Interviewer: Which surface of the target does the binder cover?

Designer: Mainly a helical face of a transcriptional regulator from Gracilibacillus, with hydrophobic side chains in the middle and polar or charged ones around them. Every structure and outcome here is a computed prediction, and none comes from a lab measurement.

Interviewer: The target's sequence is: MLEHRKVYQEVLDEIQRLMKVEGWRSGDKLPSERALAEQFNAARSSIREALRAIELLGIIETRKGEGTFLREYQSYHMVNLLASFVLTEQHTAGEVQEVKTVLEQYVVCENRPHIDAETIKFLEDLLADSERSMADKHHQFFSIFFIASRNQLLFKIWRLLQDFSEDNENNWYEIKVYYDIVNKYKHDQAIMDKTY

The starting design, an 84-residue minibinder, is: MLSFILDQVKYISKDPAFGTFAEEASREFEELVEMLENIKASGNDPELVKEYIEEAQEHVKDFKNKIDVSDDLDNLELLVSFLQ

Modelled complex:
């Protein structure tokens, strides 16, 4: 059991509680290192190490002679930074990629959001663009599907997993896979339009 | 793609998270809609289309900086960034 990991998590949990329950906002001052050490019954040096690690994530900042403060509450960026730290330590890149692929298959095959004909054309043009990297094609393609799903939590989770996946091998499918998706959606659109 | 973005604007503009900023946000959304419609209307003039796209991109960035209460504005900024 690593004592420093427990202290780090306890300090993170307290910061989250302060924001959710106590209504803390950007610029609010955290309890001192001494106060946190007393609260968690931990060595003051362990609290200091935890605070410096959390500061690296951009959640807090130390102002010389004034203390430690919450930084601007930009929930999306703070969540990305926190998750980057946590997921990298606890999971392999292969495990992250597996979950990401499951979500991508779900949004296309099970959620099946409506994608209008103009946007299908945009996706076709995106895929055909020989100057655009596969990484960028993948990112734009699935961003559109996840945004269309109207499930903000689903999209946030996918973006976090996408950001953790390094821009190296196998972060995208063979181009045929994307064309198969588009063609299926075009077929579905044609069926819906026949009611005229 | 413009139709999709316009539908997202309509969806996002109804978000109760804007709260007391709802009237301010409404004005910002109305300006964005006008810029997107100008892109649509300028389809045969590549330089004018480029100017309106850049204007829309900068507008969403400024809007987000002024009224940072909805994560859906990040989605909108991303979609507008996909315009060429």
């Amino acid at each position: 059991m690593l004592e420093h990991r427990k202290v780090y998590q306890e300090v993170l949990d307290e910061i989250q509680r302060l924001m959710k329950v106590e209504g803390w906002r950007s610029g609010d001052k955290l309890p001192s290192e001494r106060a946190l050490a007393e609260q968690f019954n931990a060595a003051r040096s362990s609290i200091r190490e935890a605070l410096r690690a959390i500061e690296l994530l951009g959640i807090i900042e130390t102002r010389k002679g004034e203390g430690t403060f919450l930084r601007e509450y930009q929930s999306y960026h703070m969540v990305n930074l926190l998750a980057s730290f946590v997921l990298t330590e606890q999971h392999t890149a292969g495990e992250v990629q597996e979950v990401k692929t499951v979500l991508e298959q779900y949004v296309v095959c099970e959620n099946r959001p409506h994608i209008d004909a103009e946007t299908i054309k945009f996706l076709e043009d995106l895929l055909a663009d020989s100057e655009r990297s596969m990484a960028d094609k993948h990112h734009q393609f699935f961003s559109i599907f996840f945004i269309a799903s109207r499930n903000q939590l689903l999209f946030k989770i996918w973006r976090l997993l996408q950001d953790f996946s390094e821009d190296n091998e196998n972060n995208w499918y063979e181009i045929k896979v994307y064309y198969d998706i588009v063609n299926k959606y075009k077929h579905d659109q044609a069926i819906m339009d026949k009611t005229y | 793609m413009l139709s999709f973005i316009l539908d997202q604007v309509k969806y996002i503009s109804k978000d109760p998270a804007f709260g007391t900023f709802a009237e301010e946000a409404s004005r910002e959304f109305e300006e964005l809609v006008e810029m997107l419609e100008n892109i649509k209307a300028s389809g045969n003039d590549p330089e004018l289309v480029k100017e309106y796209i850049e204007e829309a991109q900068e507008h969403v960035k400024d809007f987000k900086n002024k009224i940072d209460v909805s994560d859906d504005l990040d989605n909108l900024e991303l979609l507008v960034s996909f315009l060429q």

How do they fit together?

Designer: The binder's first and fourth helices lie against the target's Ile144 and Ile147, and its N-terminus meets the target's Glu118. Each mutant is compared with the baseline, the best design so far, which at first is the starting design.

Interviewer: The first mutant combines G19F and N75D. The binder's Gly19, in a loop, has no steady contact, while its Asn75, in helix 4, rests on the target's Ile147 and Phe155 and hydrogen-bonds to Gln152. How does it compare?

Designer: It is predicted to fall far short of the baseline, with no reliable placement on the target. Phenylalanine could strain the loop, or aspartate could bring charge into a hydrophobic spot. This pair can't tell us which.

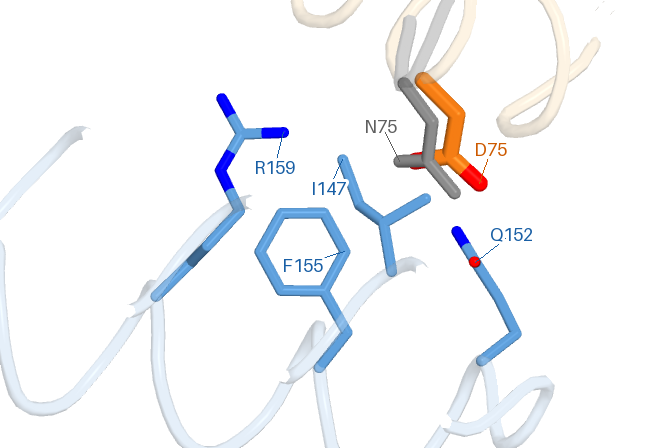
N75D is overlaid on the baseline pose near the target's Ile147, Gln152 and Phe155, with the old side chain gray, the new one orange and target residues blue. In every panel, a dashed line is a polar contact in that particular model; only those that persist from model to model count as bonds in the text.

Interviewer: The binder's Leu79, in helix 4, lies against the target's Ile147. Is L79W harmful or helpful?

Designer: Very harmful, the prediction suggests, and no dependable pose emerges. Tryptophan's broad, rigid rings are probably too bulky for the space leucine fills.

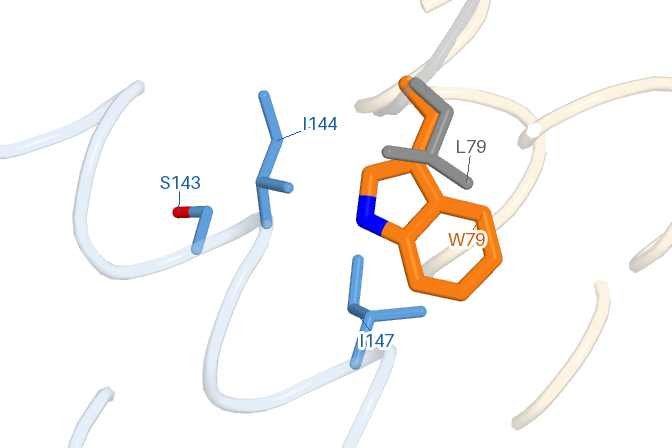
L79W is overlaid on the baseline pose beside the target's Ser143, Ile144 and Ile147.

Interviewer: What is the expected effect of N75D alone, at that contact with the target's Ile147, Phe155 and Gln152?

Designer: It is expected to diminish binding sharply, again without a convincing pose, so this swap suffices without G19F. Aspartate has nearly asparagine's shape, but it can't donate a hydrogen bond, and its charge is likely costly to bury.

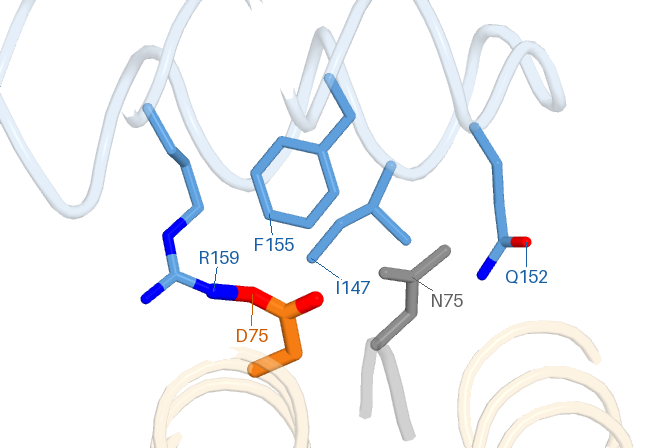
N75D is shown with the target's Ile147, Gln152, Phe155 and Arg159.

Interviewer: The binder's Phe4, in helix 1, covers the target's Ile144, Ile147 and Ala148. Is F4L together with N75D worth it?

Designer: Probably not, since binding is predicted to fall steeply and the placement is uncertain. N75D does that by itself, so we learn little about leucine at position 4.

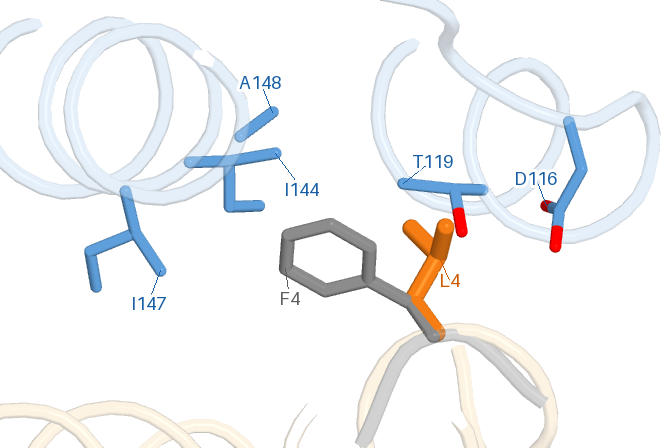
F4L is overlaid on the baseline pose near the target's Ile144, Ile147 and Ala148.

Interviewer: In helix 1, the binder's Ser3 hydrogen-bonds to the target's Glu118 through both backbone and side chain, and its Gln8 touches the target's Ile147. What affinity change is expected for S3D with Q8N?

Designer: A predicted decrease, and the pose shifts. The binder's Asn8 keeps the Ile147 contact and gains a hydrogen bond to the target's Arg150, but Asp3 puts a negative charge beside Glu118 and loses both bonds to it. The binder's Leu2 also lets go of Glu118, and its Met1 trades the target's Ile144 for Thr119. Repulsion is a plausible cause, though neither swap is isolated.

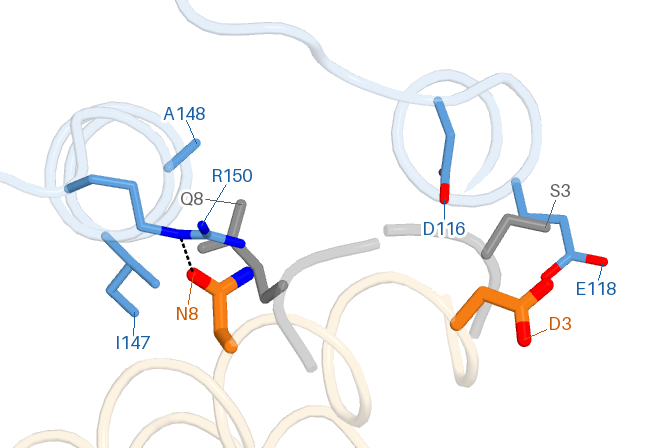
S3D and Q8N are shown with the target's Glu118, Ile147 and Arg150.

Interviewer: The binder's Phe82, in helix 4, nestles against the target's His139, Gln140, Ser143 and Ile144. How does F82H compare with the baseline?

Designer: It falls well short in the prediction, and no trustworthy pose is found. Histidine keeps a ring, but a smaller, more polar one, which probably fills this patch poorly.

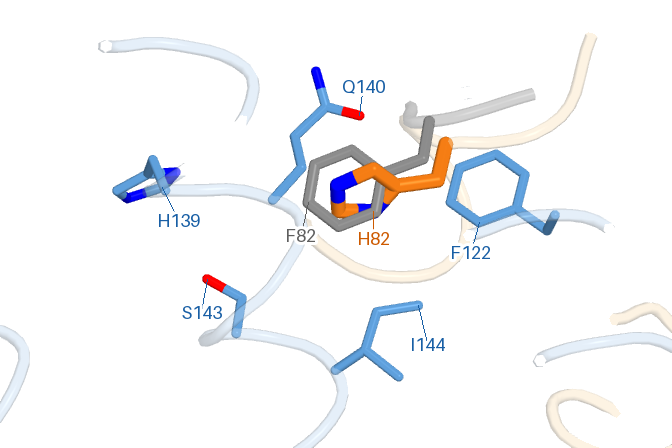
F82H is shown with the target's Phe122, His139, Gln140, Ser143 and Ile144.

Interviewer: The binder's C-terminal Gln84 only grazes the target's Arg132. Is Q84L harmful or helpful?

Designer: Neither, apparently, as predicted binding is about the same. Leucine finds no lasting contact, so this chain end seems to contribute little. The starting design remains the baseline.

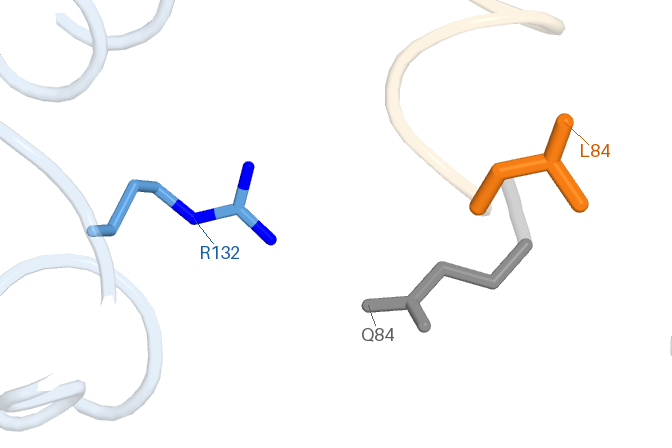
Q84L is shown with the target's Arg132.

Interviewer: Take S3N with L78I. The binder's Ser3 bonds to the target's Glu118, and its Leu78, in helix 4, brushes the target's His139, Ser143, Phe155 and Arg159. What is the expected effect?

Designer: The pair is expected to enhance binding, so both swaps enter the baseline. Asn3 keeps the hydrogen bonds to Glu118 and also presses against it, while Ile78 settles onto Phe155. A neutral donor suits a carboxylate, and isoleucine's branching may fit that ring better, but I can't divide the credit.

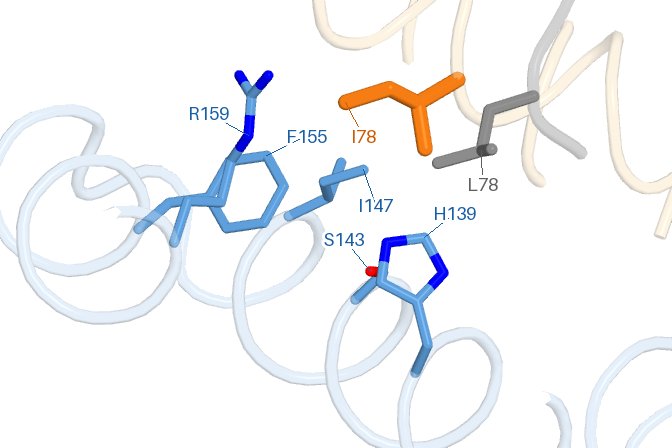
L78I is shown with the target's His139, Ser143, Ile147, Phe155 and Arg159.

Interviewer: Back to the binder's Phe82, against the target's His139, Gln140, Ser143 and Ile144. Is F82L worth it?

Designer: Probably not, as a large loss of binding is predicted. Leucine keeps Gln140 and Ile144 and picks up the target's Phe122, but gives up His139 and Ser143. Taken with the histidine result, that suggests the site wants a ring that is both large and nonpolar.

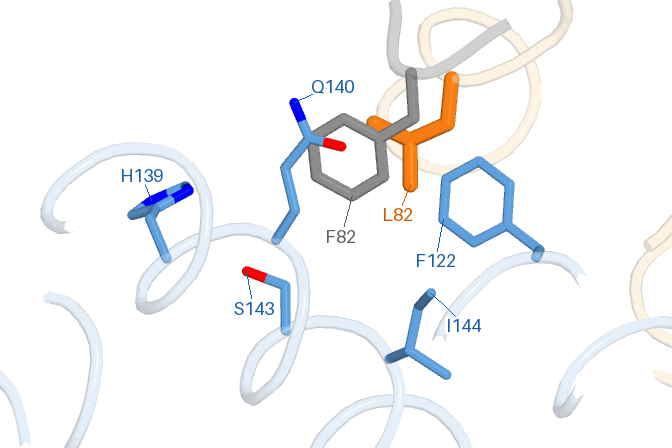
F82L is shown with the target's Phe122, His139, Gln140, Ser143 and Ile144.

Interviewer: The binder's Lys66, in helix 3, has a backbone hydrogen bond with the target's Arg25, and its Glu77, in helix 4, has no regular partner. What change is expected from K66D with E77L?

Designer: A decrease in predicted affinity. Neither new residue holds a target contact, the pose moves, and the binder's Asp71 stops leaning on the target's Gln152. The lost bond may matter, or either swap may disturb the binder's own helices.

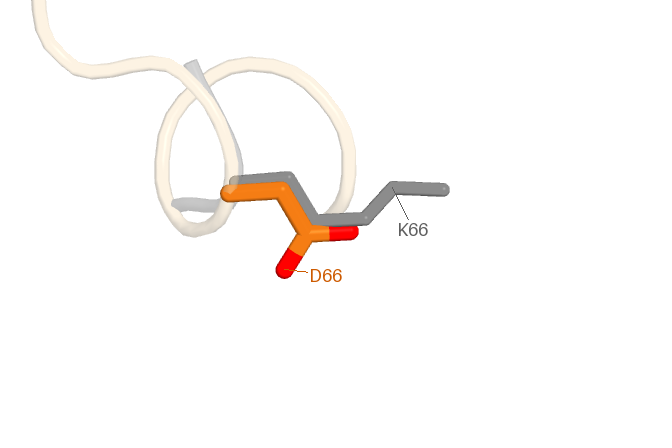
K66D is shown with the old binder overlaid on the new pose, and no target residue is near enough to draw.

Interviewer: How does K64R with N75Q compare? The binder's Lys64, in helix 3, skims the target's Gln74, and its Asn75 meets the target's Ile147, Phe155 and Gln152.

Designer: It is predicted to fall short of the baseline. Arg64 has no steady contact, and Gln75 keeps all of asparagine's partners, but the pose shifts. The binder's Asp74 gains a salt bridge to the target's Arg159, while its Phe82 slips off the target's His139 and Ser143. The longer glutamine may displace helix 4, though K64R could contribute.

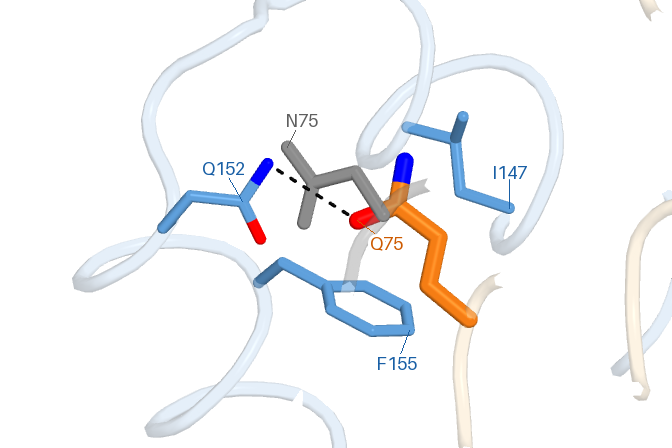
N75Q is shown with the target's Ile147, Gln152 and Phe155.

Interviewer: Is K66L alone harmful or helpful, given that backbone bond with the target's Arg25?

Designer: Very harmful, going by the prediction, with no reliable pose. Both mutants that replace this lysine lose ground, so it may support the local structure. The contacts don't explain why this one fares so badly.

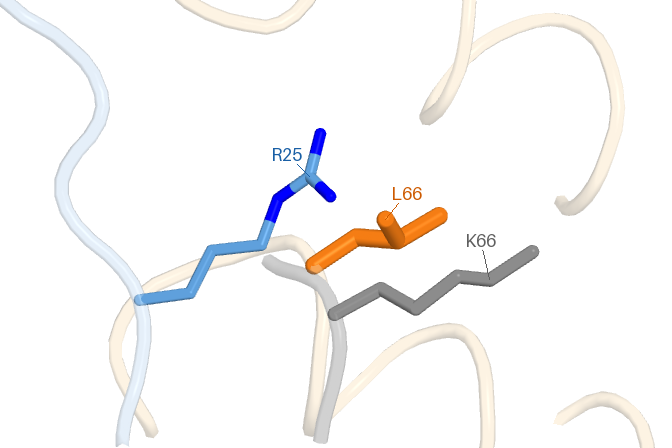
K66L is overlaid on the baseline pose near the target's Arg25.

Interviewer: What is the expected effect of F4M, where the binder's Phe4 covers the target's Ile144, Ile147 and Ala148?

Designer: It is expected to diminish binding. Methionine reaches the same residues, so the contacts alone don't account for it. A rigid, flat ring may cover them more snugly than a flexible chain.

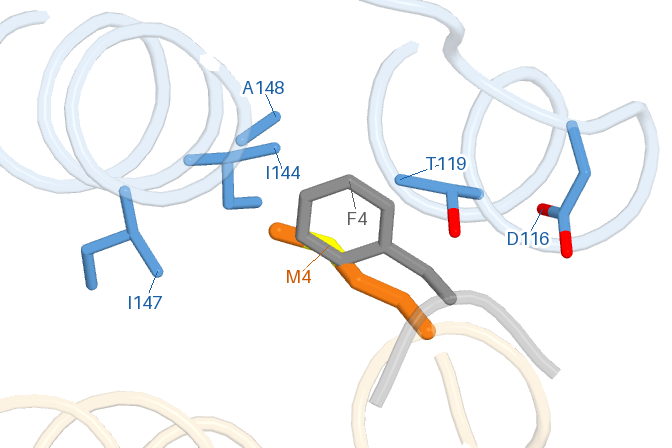
F4M is shown with the target's Ile144, Ile147 and Ala148.

Interviewer: The binder's Met1 lies on the target's Phe122 and Ile144, with a backbone hydrogen bond to Glu118. Is M1K worth it?

Designer: Probably not. Binding is predicted to drop sharply, with no credible pose. Lysine might look like a partner for Glu118, but this side chain faces hydrophobic residues, where a charge is likely unwelcome.

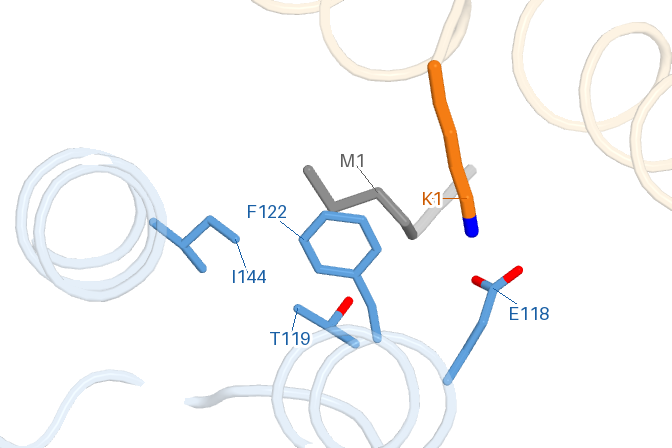
M1K is overlaid on the baseline pose near the target's Glu118, Phe122 and Ile144.

Interviewer: The binder's Leu2, at the start of helix 1, also makes a backbone hydrogen bond to the target's Glu118. What change is expected for L2E?

Designer: A large predicted decrease, and the binder has no clear placement. The backbone could in principle still bond, but the new carboxylate probably repels Glu118. Losing leucine might also loosen the binder's own packing.

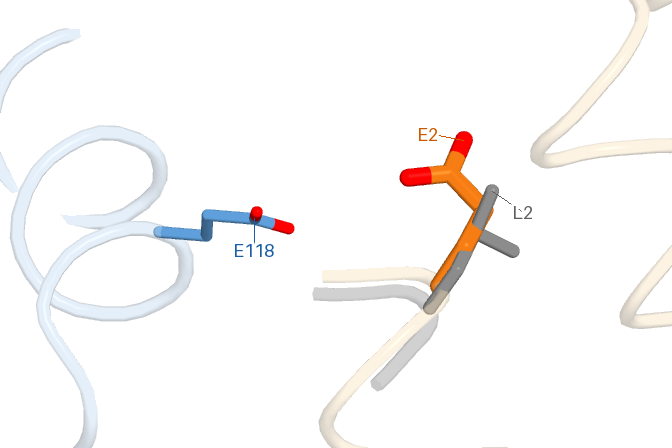
L2E is shown with the target's Glu118.

Interviewer: The binder's Phe21, in helix 2, touches the target's Gly23. How does F21T compare with the baseline?

Designer: It is predicted to fall far short, without a dependable pose. That small contact hardly explains so large a loss. The ring may help hold the binder together, which a small polar threonine would do poorly.

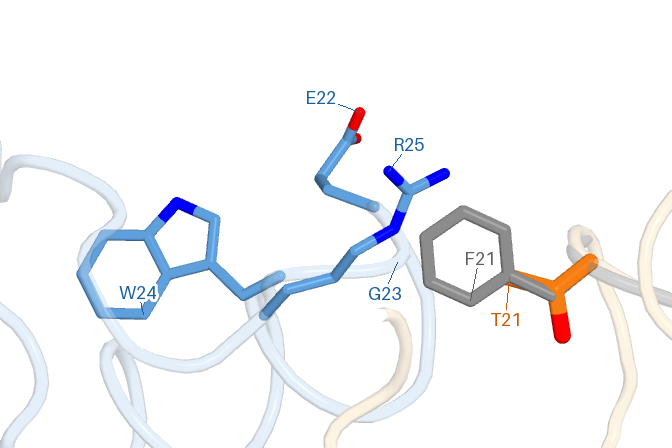
F21T is overlaid on the baseline pose near the target's Glu22, Gly23, Trp24 and Arg25.

Interviewer: The binder's Asp72, in helix 4, makes only glancing contact with the target's Gln152. Is D72K harmful or helpful?

Designer: Helpful, the prediction suggests, and it joins the baseline. Lys72 lies against Gln152, probably because its longer chain has the reach that aspartate lacks. It may also ease repulsion among the binder's nearby aspartates, but it forms no salt bridge with the target.

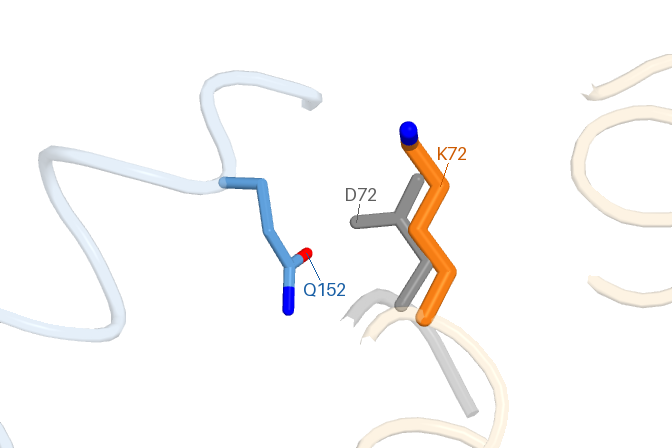
D72K is shown with the target's Gln152.

Interviewer: Which design is best overall?

Designer: The one carrying S3N, L78I and D72K. It is predicted to bind far better than the starting design, with a confidently modelled interface. Its sequence is: MLNFILDQVKYISKDPAFGTFAEEASREFEELVEMLENIKASGNDPELVKEYIEEAQEHVKDFKNKIDVSDKLDNLEILVSFLQ

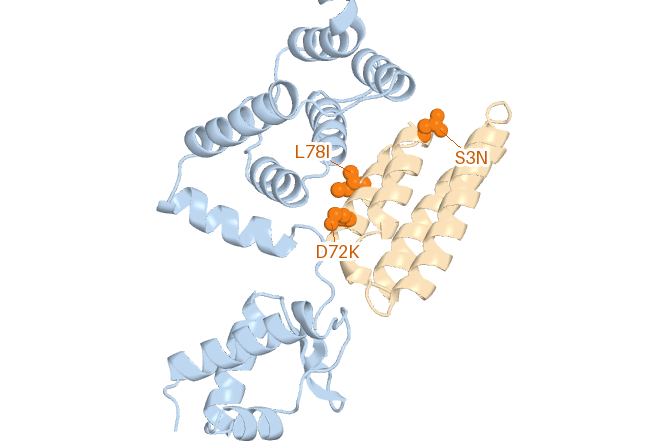
The final complex shows the target in pale blue and the binder in pale orange, with side chains that differ from the start as orange spheres.

Interviewer: So what does this target want from a binder?

Designer: The predictions favor closely fitted hydrophobic side chains over the target's Ile144 and Ile147: the binder's Met1, Phe4, Leu79 and Phe82. They disfavor charge at position 1, a flexible chain at 4, extra bulk at 79, and smaller or more polar side chains at 82.

Around that core, they favor an uncharged Asn75 bonded to the target's Gln152, with the binder's Lys72 alongside. The best design also retains the salt bridge from its Asp71 to the target's Lys156. Asn3 at the target's Glu118 and Ile78 on the target's Phe155 are favored as a pair.

Avoid acidic side chains at binder position 75, at 2 and probably at 3. Keep the binder's Phe21 and Lys66 too, since the predictions favor them even though their contacts with the target are sparse.